Engineer: The binder covers a mostly helical surface, mixing aromatic, aliphatic and charged side chains, on a CopG family ribbon-helix-helix protein from Desulfovibrio.

The target is: MAQTQISIDADMLARLDATSLANSVSREEALREAIDNYCEYDRWFRAKVEEGRKAYEEGRYVSNEEATRIAQERCAELRRMMSGGK

The starting minibinder is: STKEEIFRTLLEIIKLLMPNAPFLLIIPEDVSPEELEAALKRVQPIIIELKELFDEFKKKFGAKSEEVRRLQRELRRLVRMYRRVARIVRRR

Predicted starting complex, target first:
Amino acid sequence: MAQTQISIDADMLARLDATSLANSVSREEALREAIDNYCEYDRWFRAKVEEGRKAYEEGRYVSNEEATRIAQERCAELRRMMSGGK
Amino acid sequence: STKEEIFRTLLEIIKLLMPNAPFLLIIPEDVSPEELEAALKRVQPIIIELKELFDEFKKKFGAKSEEVRRLQRELRRLVRMYRRVARIVRRR
Repeated sequence: MAQTQISIDADMLARLDATSLANSVSREEALREAIDNYCEYDRWFRAKVEEGRKAYEEGRYVSNEEATRIAQERCAELRRMMSGGK
Repeated sequence: STKEEIFRTLLEIIKLLMPNAPFLLIIPEDVSPEELEAALKRVQPIIIELKELFDEFKKKFGAKSEEVRRLQRELRRLVRMYRRVARIVRRR
């Protein structure tokens, strides 16, 4: 299909080629996967930001301080469960 | 079972922390870079603790289970999310 070119550092290309060889995939396939992964992750991240914005506007949120405090308590609980079990 | 209870609790913690990263991005005009950095610093040791607990889970219950694959996937997403938030904060 339509093709174009970009310039990348030789070190970056060498890293891509070494990884592609280790995984038995072509350079083109590895690059396609990297681009797809980056773009799909970006869409997912932006969707999560929008979900957070809506929750905030509707008053459905927990502060960072409170969420981390709850998380710490749950981690301590897990430590006890894992130690108590074996 | 104890395995199921630990799995569910790990997943709950990951899900609890997941929404907080987006909050750091939606209140940028009223929140200083210093406050955003403080929030990231509060979360970082908990993510480290989660990774350690997940490693212990794998050791106790085996590395090849649906629970481990699910936790690995969710934990990776959490870590990527906070890394992206950190990069955005650093650029401010």

Analyst: Every structure and binding outcome here is a computer prediction, with nothing measured. Binder helices 1 and 2 lie along the target helix that includes Asn64 through Met82. Helix 3 and the end of helix 1 cover the target's aromatic patch of Tyr41, Trp44 and Phe45.

Engineer: With that binder as the working design, what do Thr9 to Ile, Ile13 to Val and Arg42 to Asn do?

Analyst: The mutant comes out about level in the prediction, so it is not carried forward. Ile9 adds contact with target Met81, but the shorter Val13 loses target Cys75. Asn42 gives up arginine's hydrogen bond to target Asn64 and salt bridge to Glu65. Gains and losses may cancel.

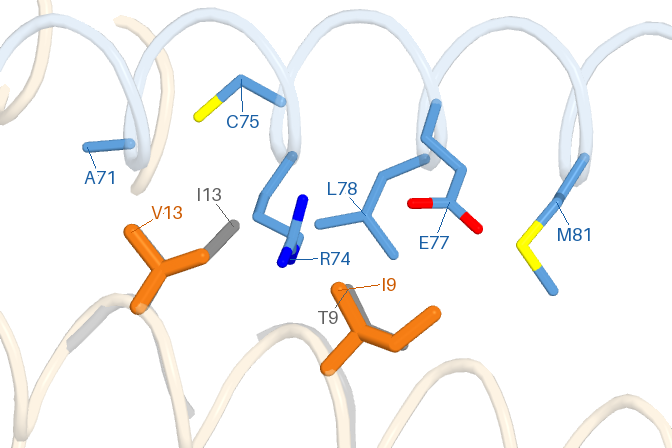
Ile13 to Val and Thr9 to Ile, old side chains gray and new orange, with target Arg74, Cys75 and Met81 in blue. The close-ups each come from a single predicted structure, whose polar contacts are dashed; the description keeps to bonds found in a majority of the models.

Engineer: What about Glu12 to Phe, Leu17 to Met and Val43 to Lys?

Analyst: The calculation has no real preference. Phe12 rests against target Ile70 and Arg74, and Met17 keeps leucine's contact with target Ala71. Lys43 adds hydrogen bonds to target Thr68 and the Asn64 backbone, but binder Ala39 and Arg42 let go of Asn64.

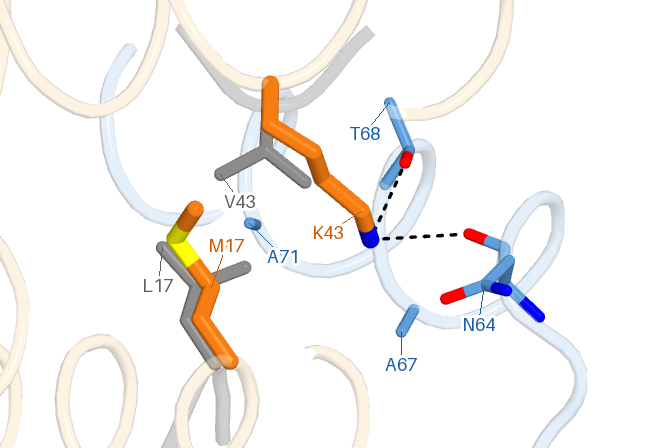
Val43 to Lys and Leu17 to Met, with target Asn64, Thr68 and Ala71.

Engineer: And Leu10 to Ile, Ala39 to His and Glu49 to Asp?

Analyst: Predicted stability is essentially unchanged. Ile10 still meets target Leu78, and His39 target Asn64. The shorter Asp49 keeps the salt bridge to target Arg79 but loses Cys75.

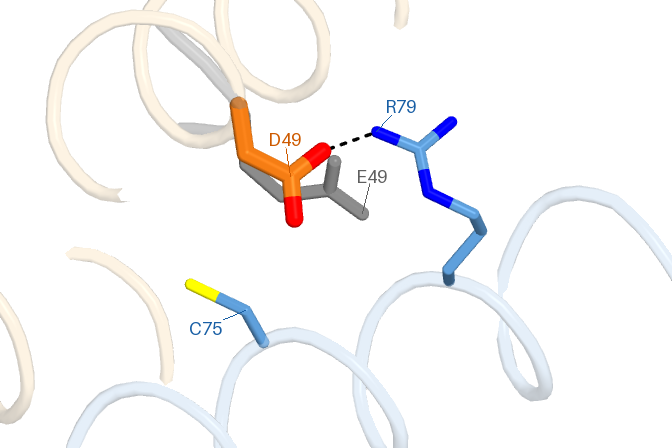
Glu49 to Asp, with target Cys75 and Arg79.

Engineer: How do Val43 to Asn, Glu56 to Arg and Arg77 to Met fare?

Analyst: They are neither favored nor disfavored. Asn43 gains a hydrogen bond to target Thr68, and Met77 touches target Tyr41 as well as Trp44. Reversing the charge at binder position 56 removes a salt bridge to target Arg79 and puts arginine near target Lys86, possibly offsetting those gains.

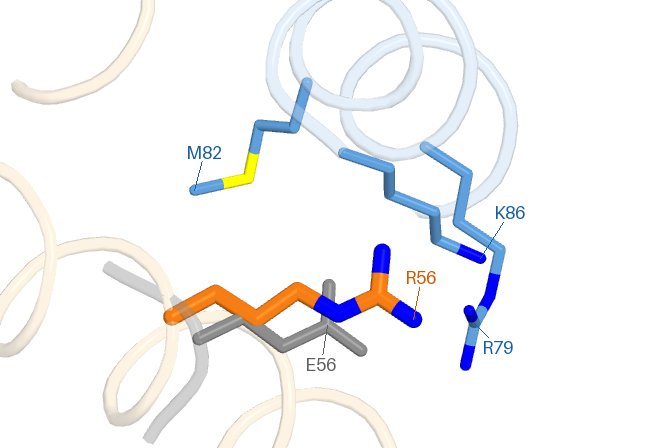
Glu56 to Arg, with target Arg79, Met82 and Lys86.

Engineer: What of Phe23 to Val, Ala39 to Leu and Leu53 to Trp?

Analyst: The prediction is roughly a tie. Val23 meets target Gly52 instead of the Tyr56 and Tyr61 rings, while Leu39 stays against target Asn64. Bulky Trp53 trades target Cys75 for Met82, and binder Glu52 loses its salt bridge to target Arg79.

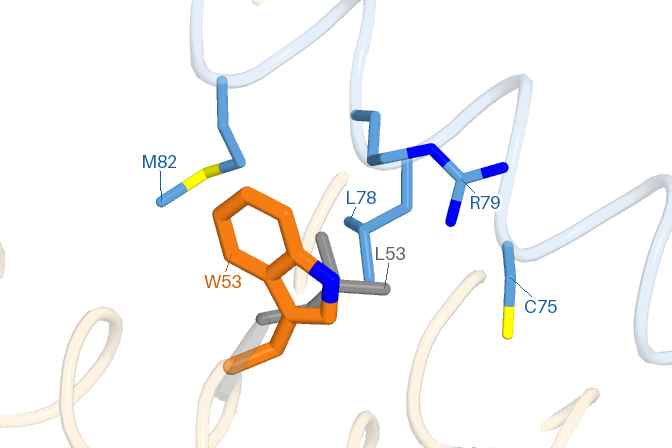
Leu53 to Trp, with target Cys75, Leu78, Arg79 and Met82.

Engineer: And the binder's Glu49 to Asp with Met81 to Leu?

Analyst: This mutant comes out about even. Asp49 retains target Cys75 and Arg79. Leu81 loses target Lys48 but keeps Trp44, Phe45 and the backbone hydrogen bond to Tyr41, so leucine appears to suit the aromatic patch too.

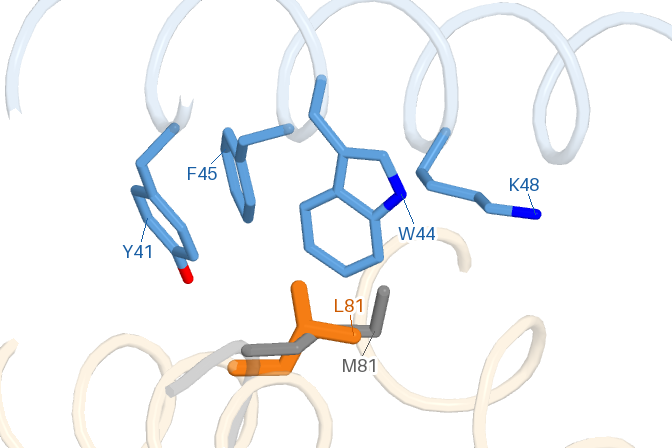
Binder Met81 to Leu, with target Tyr41, Trp44, Phe45 and Lys48.

Engineer: What happens with Pro22 to Leu and Leu25 to Asn?

Analyst: Computed binding hardly shifts. Each new side chain inherits its predecessor's partner: target Lys48 for Leu22, and target Phe45 for Asn25.

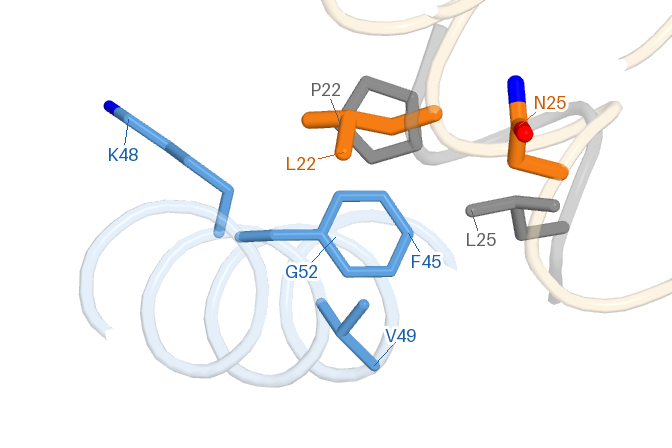
Pro22 to Leu and Leu25 to Asn, with target Phe45 and Lys48.

Engineer: And Asn20 to Asp, Phe23 to Ile and Arg80 to Lys?

Analyst: They come out level with the working design. Asp20 brings a negative charge near target Glu51, Ile23 loses target Tyr56 and Tyr61, and Lys80 touches target Tyr41 without the former backbone hydrogen bond. The contacts don't explain why this costs so little.

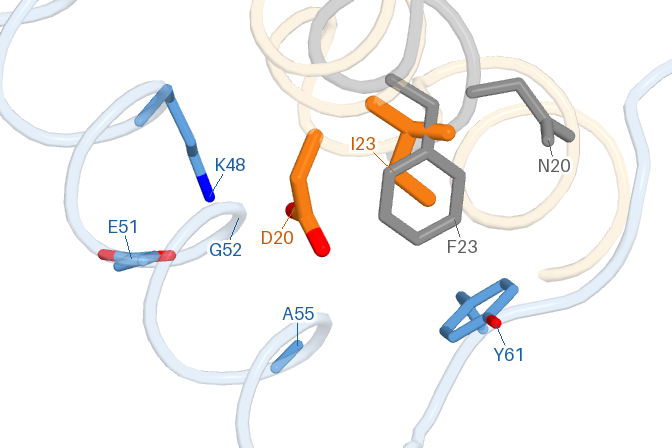
Asn20 to Asp and Phe23 to Ile, the old binder overlaid on the new pose, with target Glu51 and Tyr61.

Engineer: What about Pro22 to Ile and Arg77 to Ala?

Analyst: The pair is predicted to stabilize the complex, and both substitutions enter the working design. Proline touches target Lys48, whereas Ile22 also reaches Val49. Ala77 gives up target Trp44, while binder Asn20 gains a hydrogen bond to the target's Val62 backbone. Added hydrophobic contact is a plausible cause, though neither substitution is isolated.

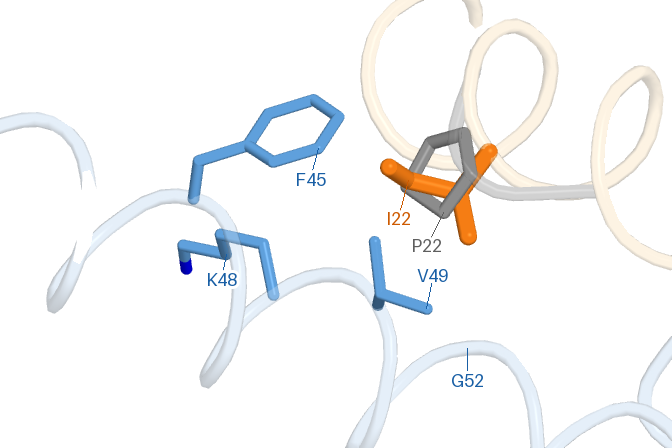
Pro22 to Ile, with target Lys48 and Val49.

Engineer: From there, what do Thr9 to Ile, Glu37 to Lys and Arg80 to Lys do?

Analyst: They leave the prediction much the same. Ile9 again reaches target Met81, and Lys80 regains the backbone hydrogen bond to target Tyr41, but binder Ile13 loses target Ala71. Binder position 37 stays off the interface.

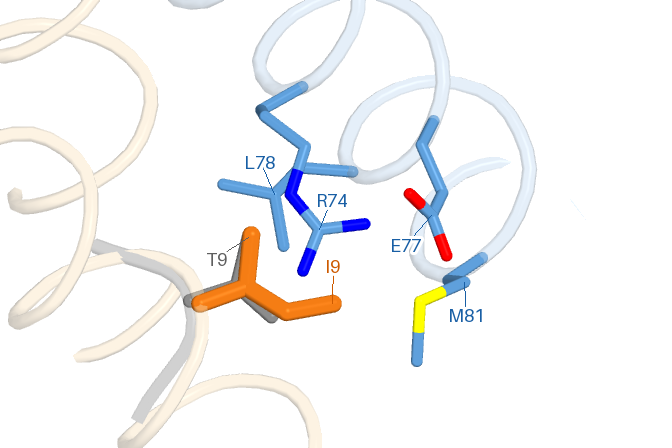
Thr9 to Ile, with target Arg74, Leu78 and Met81.

Engineer: And Glu49 to Asp with Ala77 to Arg?

Analyst: That mutant is disfavored by the calculation and is dropped. Asp49 keeps target Cys75 and Arg79, and Arg77 recovers target Trp44. Binder Ile88 loses target Phe45, but the contacts offer no clear explanation.

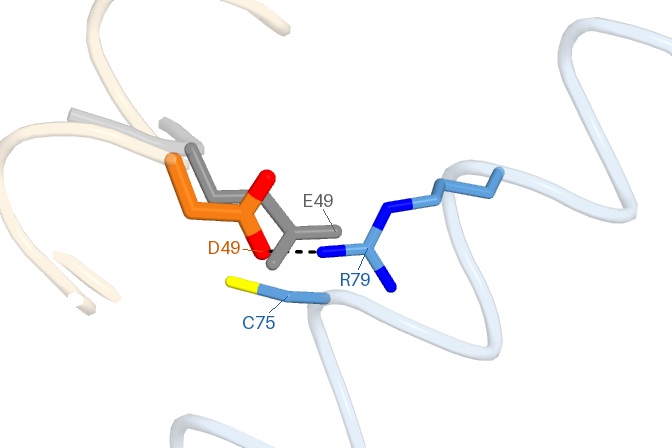
Glu49 to Asp, beside target Cys75 and Arg79.

Engineer: How about Thr2 to Met, Ala39 to His and Glu49 to Asp?

Analyst: They come out behind in the prediction. Met2 only grazes target Met81, and His39 and Asp49 keep the existing partners. However, binder Asn20 and Arg42 lose their hydrogen bonds to target Val62 and Asn64 respectively, which may loosen that region.

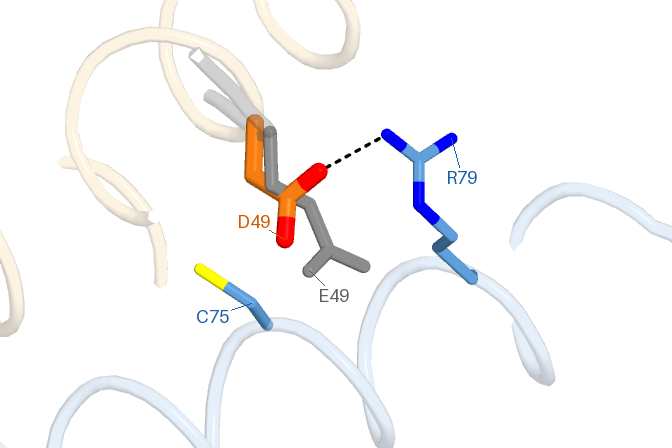
Glu49 to Asp, shown with target Cys75 and Arg79.

Engineer: What of Met18 to Ile, Ala77 to Arg and Tyr82 to Ala?

Analyst: Together they are predicted to destabilize the complex. Ile18 retains target Trp44, Arg77 gains target Tyr41 and Trp44, and binder position 82 has no lasting target contact either way. Binder Arg84 loses its salt bridge to target Asp42. Removing the large tyrosine might also disturb the binder's own fold, but the causes can't be separated.

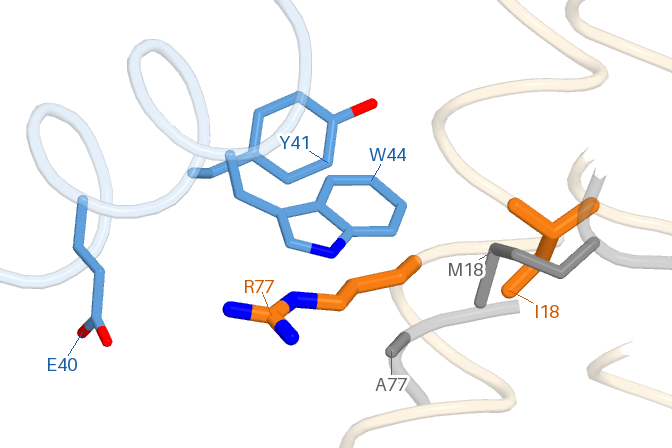
Ala77 to Arg and Met18 to Ile, with target Tyr41 and Trp44.

Engineer: And the binder's Ile22 to Leu, Leu24 to Lys and Met81 to Val?

Analyst: The calculation disfavors them, so the working design stands. Leu22 exchanges target Lys48 for Gly52, and Lys24 just brushes target Asn64. Val81 keeps target Phe45 but loses Trp44 and Lys48, while binder Met18 and Ile88 also leave the aromatic patch. Valine may be too short here.

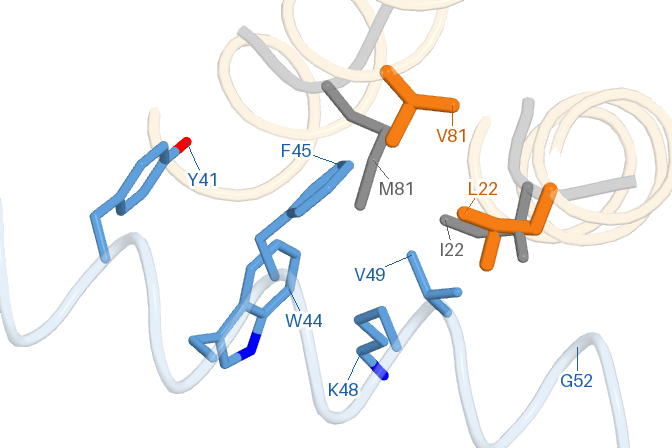
Binder Ile22 to Leu and Met81 to Val, with target Trp44, Phe45, Lys48 and Val49.

Engineer: What do Pro28 to Met and Arg42 to Asn do?

Analyst: Predicted binding is about the same, and neither is kept. Met28 loses proline's contact with target Tyr56, and Asn42 forfeits the bonds to target Asn64 and Glu65. Arginine's salt bridge again seems dispensable.

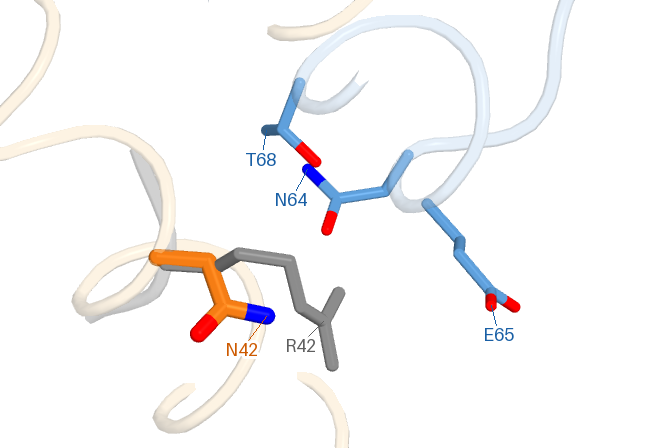
Arg42 to Asn, with target Asn64, Glu65 and Thr68.

Engineer: And the binder's Pro19 to Asp, Ala77 to Arg and Met81 to Leu?

Analyst: This mutant comes out ahead in the prediction and becomes the working design. Where proline has no lasting contact, Asp19 forms a salt bridge with target Lys48. Leu81 releases that lysine, keeps target Trp44 and Phe45, and gains a backbone hydrogen bond to Tyr41. Arg77 returns to target Trp44. The new charge pair is a plausible contributor, but the credit belongs to the combination.

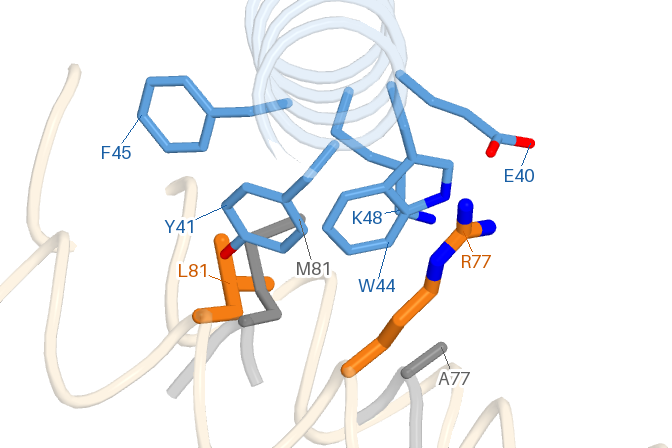
Binder Met81 to Leu and Ala77 to Arg, with target Tyr41, Trp44, Phe45 and Lys48.

Engineer: Which design is best overall?

Analyst: That one, with this sequence: STKEEIFRTLLEIIKLLMDNAIFLLIIPEDVSPEELEAALKRVQPIIIELKELFDEFKKKFGAKSEEVRRLQRELRRLVRLYRRVARIVRRR

It carries Pro19 to Asp, Pro22 to Ile and Met81 to Leu, with the original Arg77 restored. It comes out far ahead of the start in the prediction, and its interface is modelled with confidence.

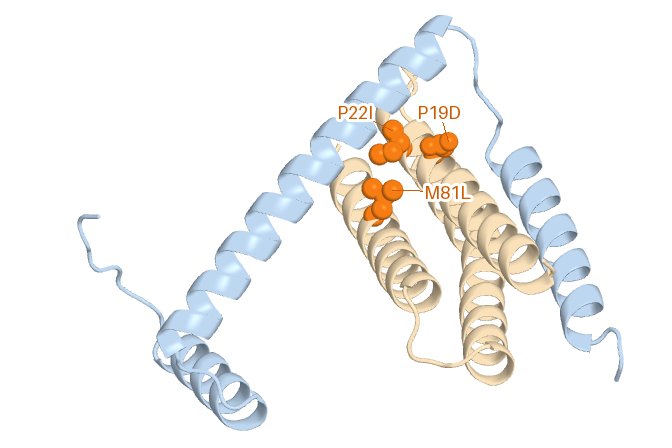
The final complex, target pale blue and binder pale orange, with side chains that differ from the start as orange spheres.

Engineer: So what does this target want from a binder?

Analyst: The predictions favor a combination of isoleucine at binder position 22 against target Lys48 and Val49, an acid at position 19 facing that lysine, and leucine or methionine at position 81 over target Trp44 and Phe45. Along the other target helix, hydrophobic binder residues Ile6, Ile13, Leu16, Ile46 and Leu53 cover target Ala71, Cys75 and Leu78. Charged partners complete the interface: binder Glu49 and Glu52 for target Arg79, and binder Arg84 for target Asp42.

Mutants adding contacts at binder positions 9, 12 or 43 show no predicted gain, and Arg77 appears in both favored and disfavored mutants. Although no substitution is tested alone, the predictions favor keeping the aromatic patch covered, and avoiding combinations that shrink binder position 81 to valine, remove binder Tyr82 or shorten binder Glu49 to aspartate.